Sequence variants of a nanobody designed against a Rhodobacterales type IV pilus biogenesis protein

The target is a type IV pilus biogenesis protein from Rhodobacterales, possibly a single domain of it: MSDTPATVARSATRPAQFSRRETILLGVFGSEEARQALIRLPDGRTARVTRGTRIGRDHVVSIDADRIALARNGRSRWIEIPGD

The starting nanobody, numbered sequentially along the chain, is: EVQLVESGGGVVQPGGSLRLSCAASGFTVSSFDMYWYRQAAGIERELIASIFSSGNIFYVDSVKGRFTISRDNSENTMYLQMNSLRAEDTGLYYCAADPPSPSTPLVIIDPDYWGQGTLVTVSS

Modelled complex:
């Protein structure tokens, strides 16, 4: 891929009202039975999430060692830690 | 009152090592969530490592394998051991701390307490 997924929201004005960027996985930690993830929200804030957490219209269905699965309207997708 | 004081920054050649310290007062380091952030010139402060009150540890991918976060309850101090340093690691390094979050599904990370920062310069 020539480019990474979309970056965090625009400048210091209320970016939380403009969800123009995708969720970014920063990393995963915790035990296999109780994994947590750090993510960058579309509005630029950093959040810690677990399985079942709602993120806008998505929810976290799975957290693996290096990726998370988000579901929307019954369809899921994997998000991996961004590479170059 | 809660205070965090960083130390250990300096000038080092690429490939070198430094250990940063974050001396805490007003709380026990094992009882709070604690963080290392860094800020390069012209860039927003970024989270690079965390050690949570649970003992769980997080690193961003760019430092994983090179940096090690730890804490020592007897010295009430958190550390960041930085190995294999690169020019892009240059910046002001801050420690930060928060009381542990409740068991909620979504926790916004926005630490209440910050140190003054310690400068790390990696140059040949």

All structures and outcomes described here are computed predictions, and none has been tested experimentally.

Trial 1 combines D33A in CDR1 with F52L in CDR2, and the verdict is reduced predicted binding relative to the starting sequence, which remains the parent. Binder F52 lies against target F29 and R48, while binder D33 only grazes R48. Leucine gives up an aromatic ring suited to both phenyl and guanidinium neighbors, and alanine removes a charge complementary to arginine. Either loss could matter, but the variant cannot be placed reliably on the target.

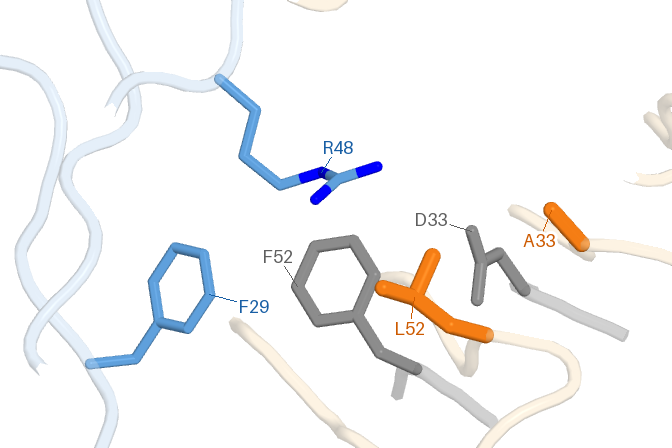
F52L and D33A beside target F29 and R48, with old side chains in gray, new ones in orange and target residues in blue. Here and below, any dashes link polar atoms that lie close in one sampled model; only those that persist from model to model count as bonds in the text.

When F58Q and I108T are modeled together in trial 2, the complex is strongly destabilized. In the parent sequence, binder F58 covers a nonpolar strand surface formed by target L26, G27, F29 and L38, and binder I108, in CDR3, rests against target R45. No dependable pose emerges for the variant. Both changes replace hydrophobic surface with polar groups, which probably weakens packing, although their contributions cannot be separated.

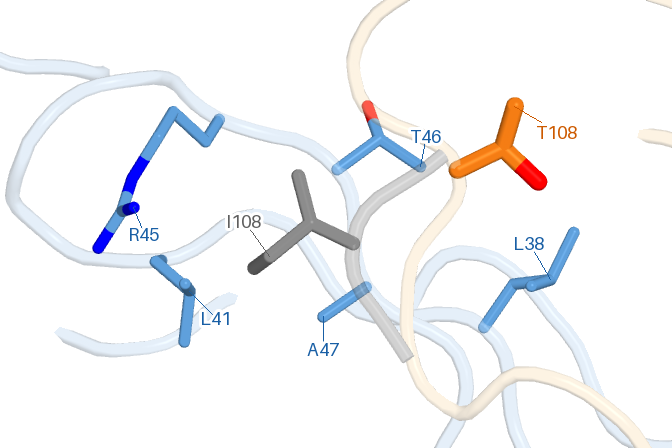
I108T, with the variant laid onto the parent's pose, near target L38, L41, R45, T46 and A47.

In trial 3, the binder with F58L and L106H is predicted to underperform the parent sequence. Leucine keeps binder position 58 hydrophobic but lacks the broad ring that lies over target G27 and F29. Histidine puts a polar ring where binder L106 meets target A47 and T53. The new contacts are uncertain, and either change may be responsible.

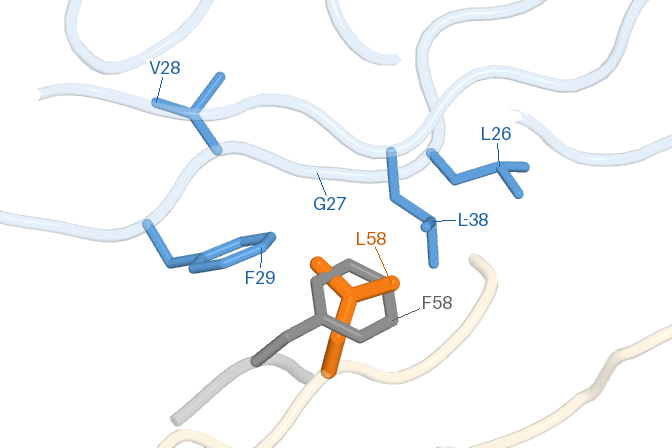
F58L with target L26, G27, V28, F29 and L38.

Trial 4 pairs D33E with N56G, and the computed call is worse. D33E lengthens the binder's acidic side chain near target R48, while N56G removes a CDR2 side chain that leans on target F29. Lost packing or a looser loop would be a plausible cause, but the variant has no well-defined pose and the glutamate may also contribute.

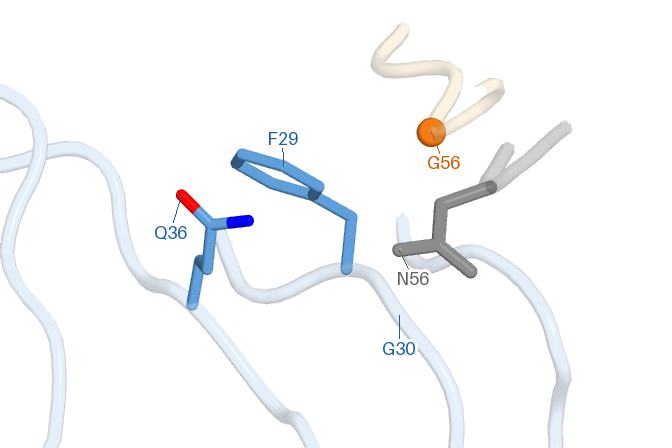
N56G with target F29, G30 and Q36.

Trial 5 introduces L106R, and in comparison to the parent sequence the binder shows essentially no change in predicted affinity. The leucine's packing against target A47 and T53 gives way to a glancing contact between the arginine and target R48. Binder P105 also loses its packing and backbone hydrogen bond with target T53, while binder I109 gains packing against target R48. These shifts may offset one another, and leucine does not appear essential at position 106. The change is not retained.

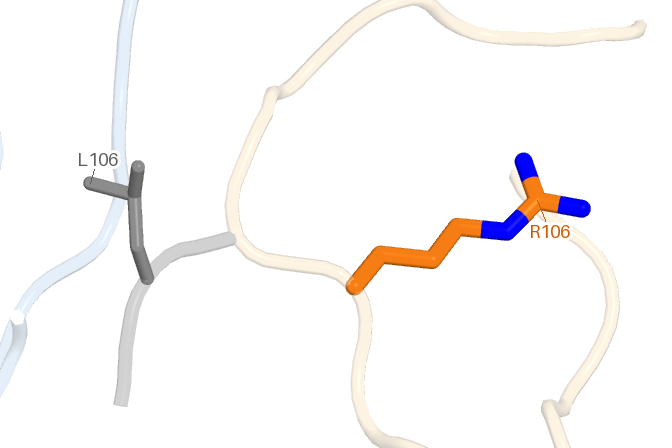
L106R, with the parent binder laid onto the new pose and no target residue close enough to be drawn.

The verdict on F58Y, in trial 6, is about the same predicted binding, and the parent keeps F58. Tyrosine still covers target G27, F29 and L38, though it no longer packs against L26. The aromatic ring seems to preserve the important part of this contact, with no evident benefit from the added hydroxyl.

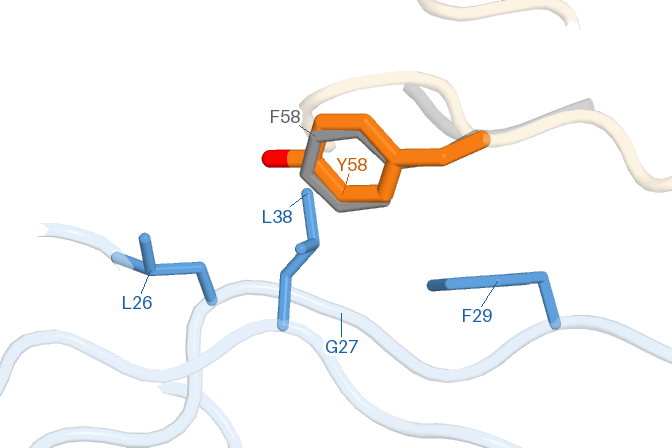
F58Y with target L26, G27, F29 and L38.

When I57L and D98E are modeled in trial 7, the complex is stabilized, and both changes enter the parent sequence. Binder position 57, in CDR2, only brushes target F29 as either isoleucine or leucine. Binder position 98, in CDR3, makes no persistent target contact with either acidic side chain. The contacts do not explain the gain, and neither change can be credited alone.

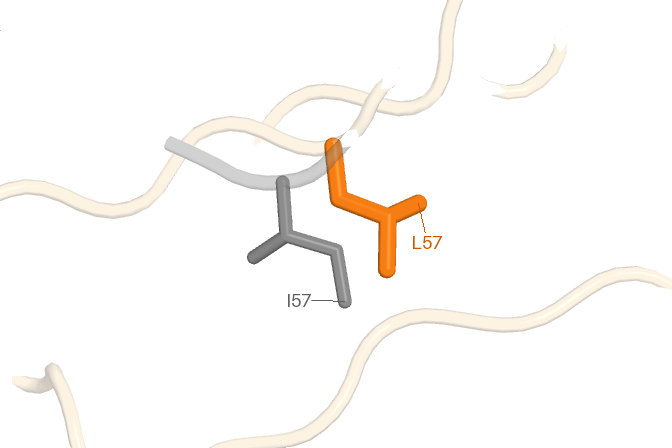
I57L, with no target residue close enough to be drawn.

In trial 8, the binder with I109F is predicted to fall far short of the new parent sequence. Binder I109 sits against target L38 and T46, and its backbone hydrogen bonds to that of T46 in a target strand. With phenylalanine, no reliable bound arrangement is found. Hydrophobicity alone appears insufficient here, perhaps because the larger, rigid ring cannot fit while the backbones remain paired.

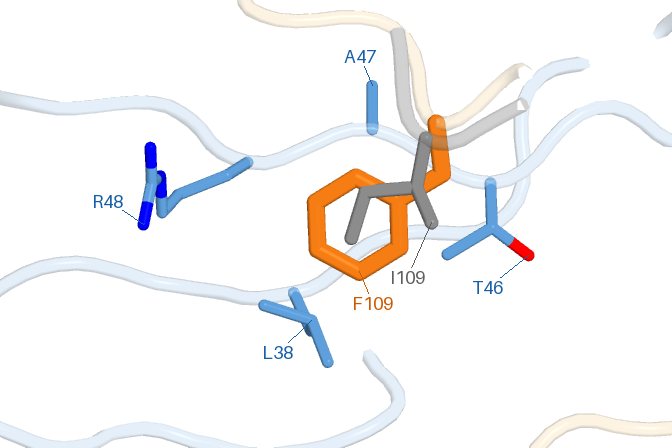
I109F with target L38, T46, A47 and R48.

Trial 9 combines S50D with I109H, and the computed call is much worse. Binder S50 lightly touches target L38, the same leucine that binder I109 packs against. The variant's pose is unresolved, but aspartate would bring a charge, and histidine a polar ring, next to this nonpolar side chain. Poor tolerance of rings at position 109 would agree with trial 8, although S50D may add its own penalty.

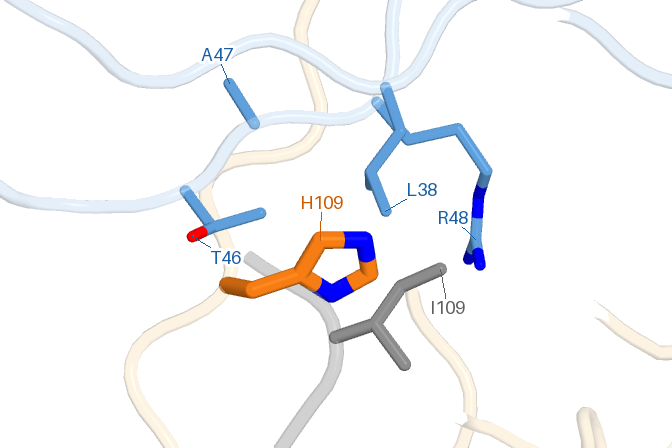
I109H with target L38, T46, A47 and R48.

Compared with the parent sequence, the binder carrying L106Q and I108A in trial 10 shows a large loss of predicted affinity. The changes replace the leucine next to target A47 and T53 and trim the isoleucine next to target R45, leaving no trustworthy pose. Because binder position 106 tolerates arginine, lost packing at position 108 is the more likely cause, but I108A is not tested alone.

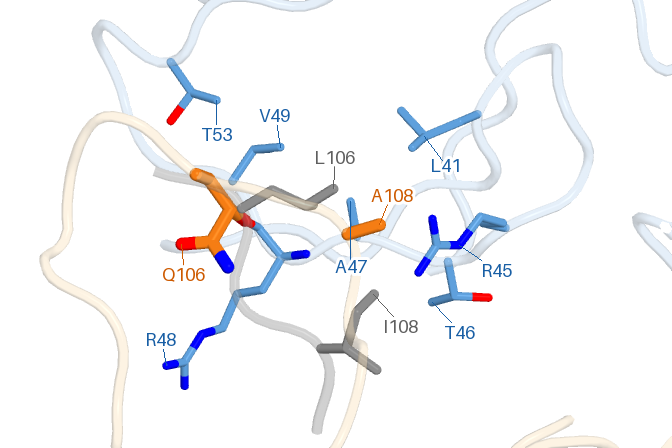
L106Q and I108A with target L41, R45, T46, A47, R48, V49 and T53.

The verdict on P105G, in trial 11, is greatly improved predicted binding, and the change is carried forward. The binder's proline packs against target T53 and hydrogen bonds to it through the backbone, whereas glycine only skims target R48, V49, T50 and T53. Elsewhere, the backbone of binder P102 gains a hydrogen bond to target R48, and binder D33 loses a salt bridge to that arginine. Glycine permits backbone angles that proline forbids, so it may let CDR3 settle more favorably around R48.

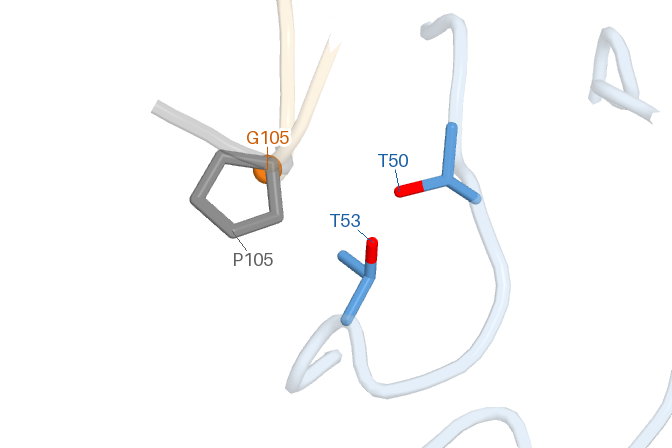
P105G with target T50 and T53.

When F58N and L106D are modeled in trial 12, the complex is severely destabilized. Asparagine replaces the binder's ring over the nonpolar patch around target F29 with a small amide. Aspartate places a charge where binder L106 now packs against target T53. The resulting contacts cannot be assigned with confidence, but both groups are costly to remove from water and either could account for the loss.

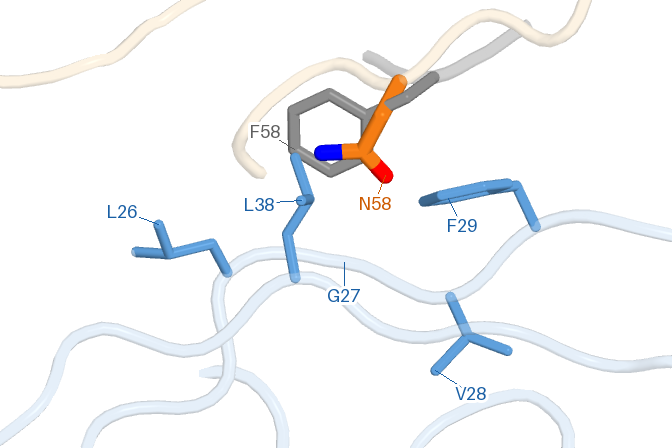
F58N with target L26, G27, V28, F29 and L38.

In trial 13, the binder with T104Q and L106T is expected to bind less well than the parent sequence. Binder position 104 goes from a faint contact with target T50 to a hydrogen bond with it. In place of leucine's packing against target T53, binder T106 rests on target V49 and hydrogen bonds to T53 and the backbone of R54. The added contacts do not explain the decline, though such bonds may fail to repay the cost of displacing water.

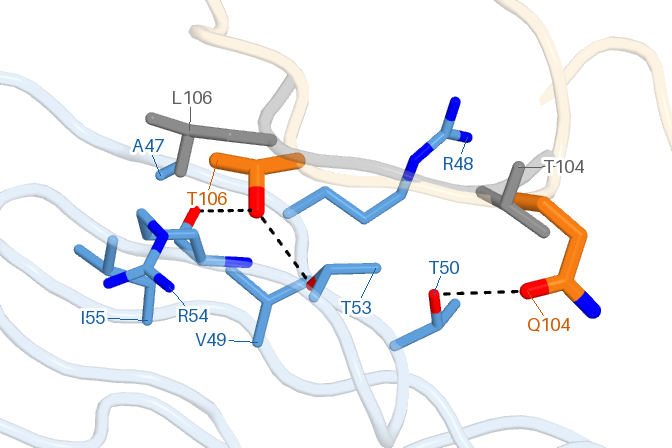
L106T and T104Q with target A47, R48, V49, T50, T53, R54 and I55.

Trial 14 pairs N56R with L106W, and the computed call is far worse. Both changes enlarge binder side chains that already meet the target, N56 at target F29 and L106 at target T53. Crowding at either site is a reasonable inference, but the variant's placement is too uncertain to show it.

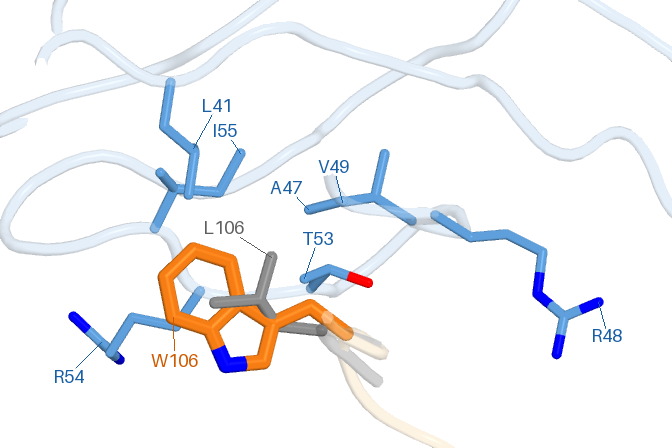
L106W with target L41, A47, R48, V49, T53, R54 and I55.

Relative to the parent sequence, the binder carrying G105L in trial 15 shows a loss of predicted affinity. Leucine makes only marginal contact with target R48 and T53, without glycine's light contacts to V49 and T50. Binder D33 regains its salt bridge with target R48 and the backbone of binder S103 gains a hydrogen bond to target T50, but the bond from binder P102 to R48 disappears. Glycine thus outperforms both proline and leucine, and only glycine is accompanied by the P102 bond, suggesting that this loop arrangement matters more than the salt bridge.

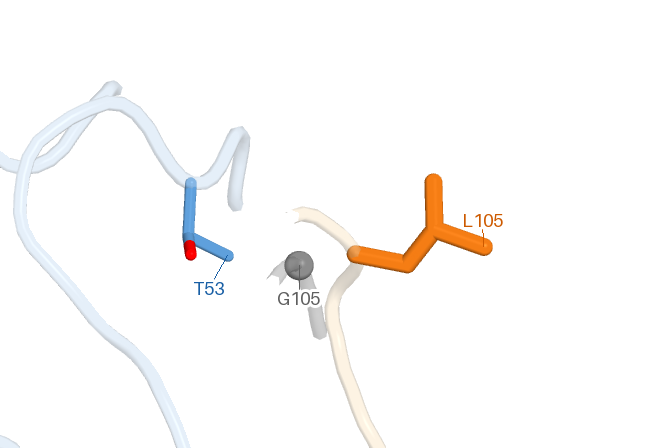
G105L with target T53.

The verdict on S101A, in trial 16, is essentially unchanged predicted binding, and the parent keeps S101. Serine and alanine at this binder position both just reach target R48, so the hydroxyl appears to contribute little.

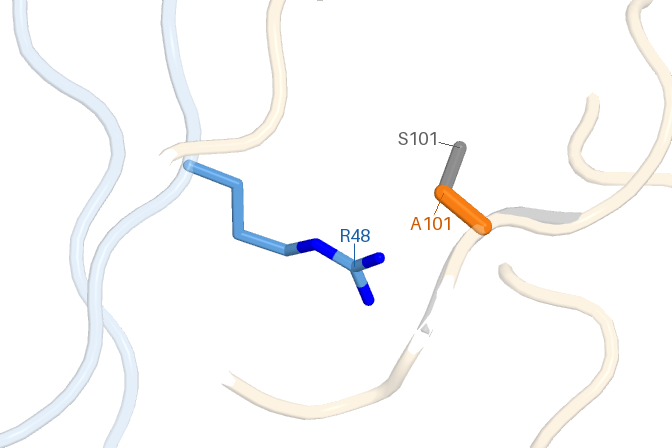
S101A with target R48.

The best design overall carries I57L, D98E and P105G, has a confidently modeled interface, and is predicted to bind far better than the starting nanobody: EVQLVESGGGVVQPGGSLRLSCAASGFTVSSFDMYWYRQAAGIERELIASIFSSGNLFYVDSVKGRFTISRDNSENTMYLQMNSLRAEDTGLYYCAAEPPSPSTGLVIIDPDYWGQGTLVTVSS

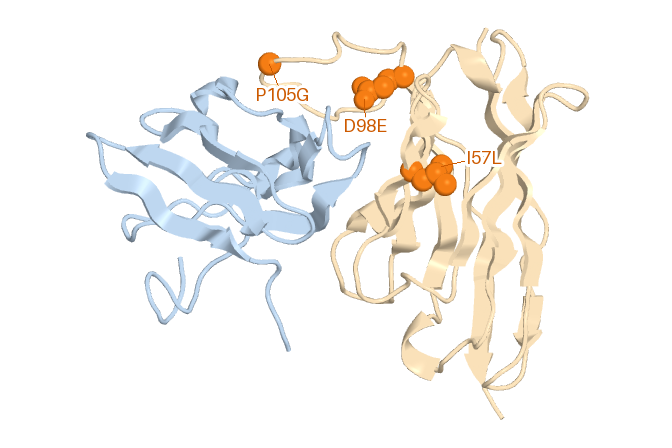
The whole final complex, with the target in pale blue, the binder in pale orange and side chains that differ from the start as orange spheres.

The predictions favor a binder that covers the target's nonpolar strand surface with CDR2 and pairs with a target strand through CDR3. Binder position 58 suits an aromatic ring, phenylalanine or tyrosine, over target G27, F29 and L38, with binder F52 and N56 also meeting F29. In CDR3, the backbones of V107 and I109 bond to those of target R48 and T46, respectively. Isoleucine is favored at binder position 109 and probably at 108, against target R45, although the evidence for positions 52, 56 and 108 comes only from paired changes. Glycine is preferred at binder position 105, where it accompanies a hydrogen bond from the P102 backbone to target R48, and binder L57 and E98 are favored together for reasons the contacts do not reveal.

The predictions argue against rings at binder position 109, against proline or leucine at 105 and, less directly, against smaller or nonaromatic polar side chains at 58 and 108. Binder position 106 accepts leucine or, in the starting background, arginine, while its other replacements appear only in pairs that fare worse. Added hydrogen bonds or salt bridges do not by themselves ensure stronger predicted binding to this target.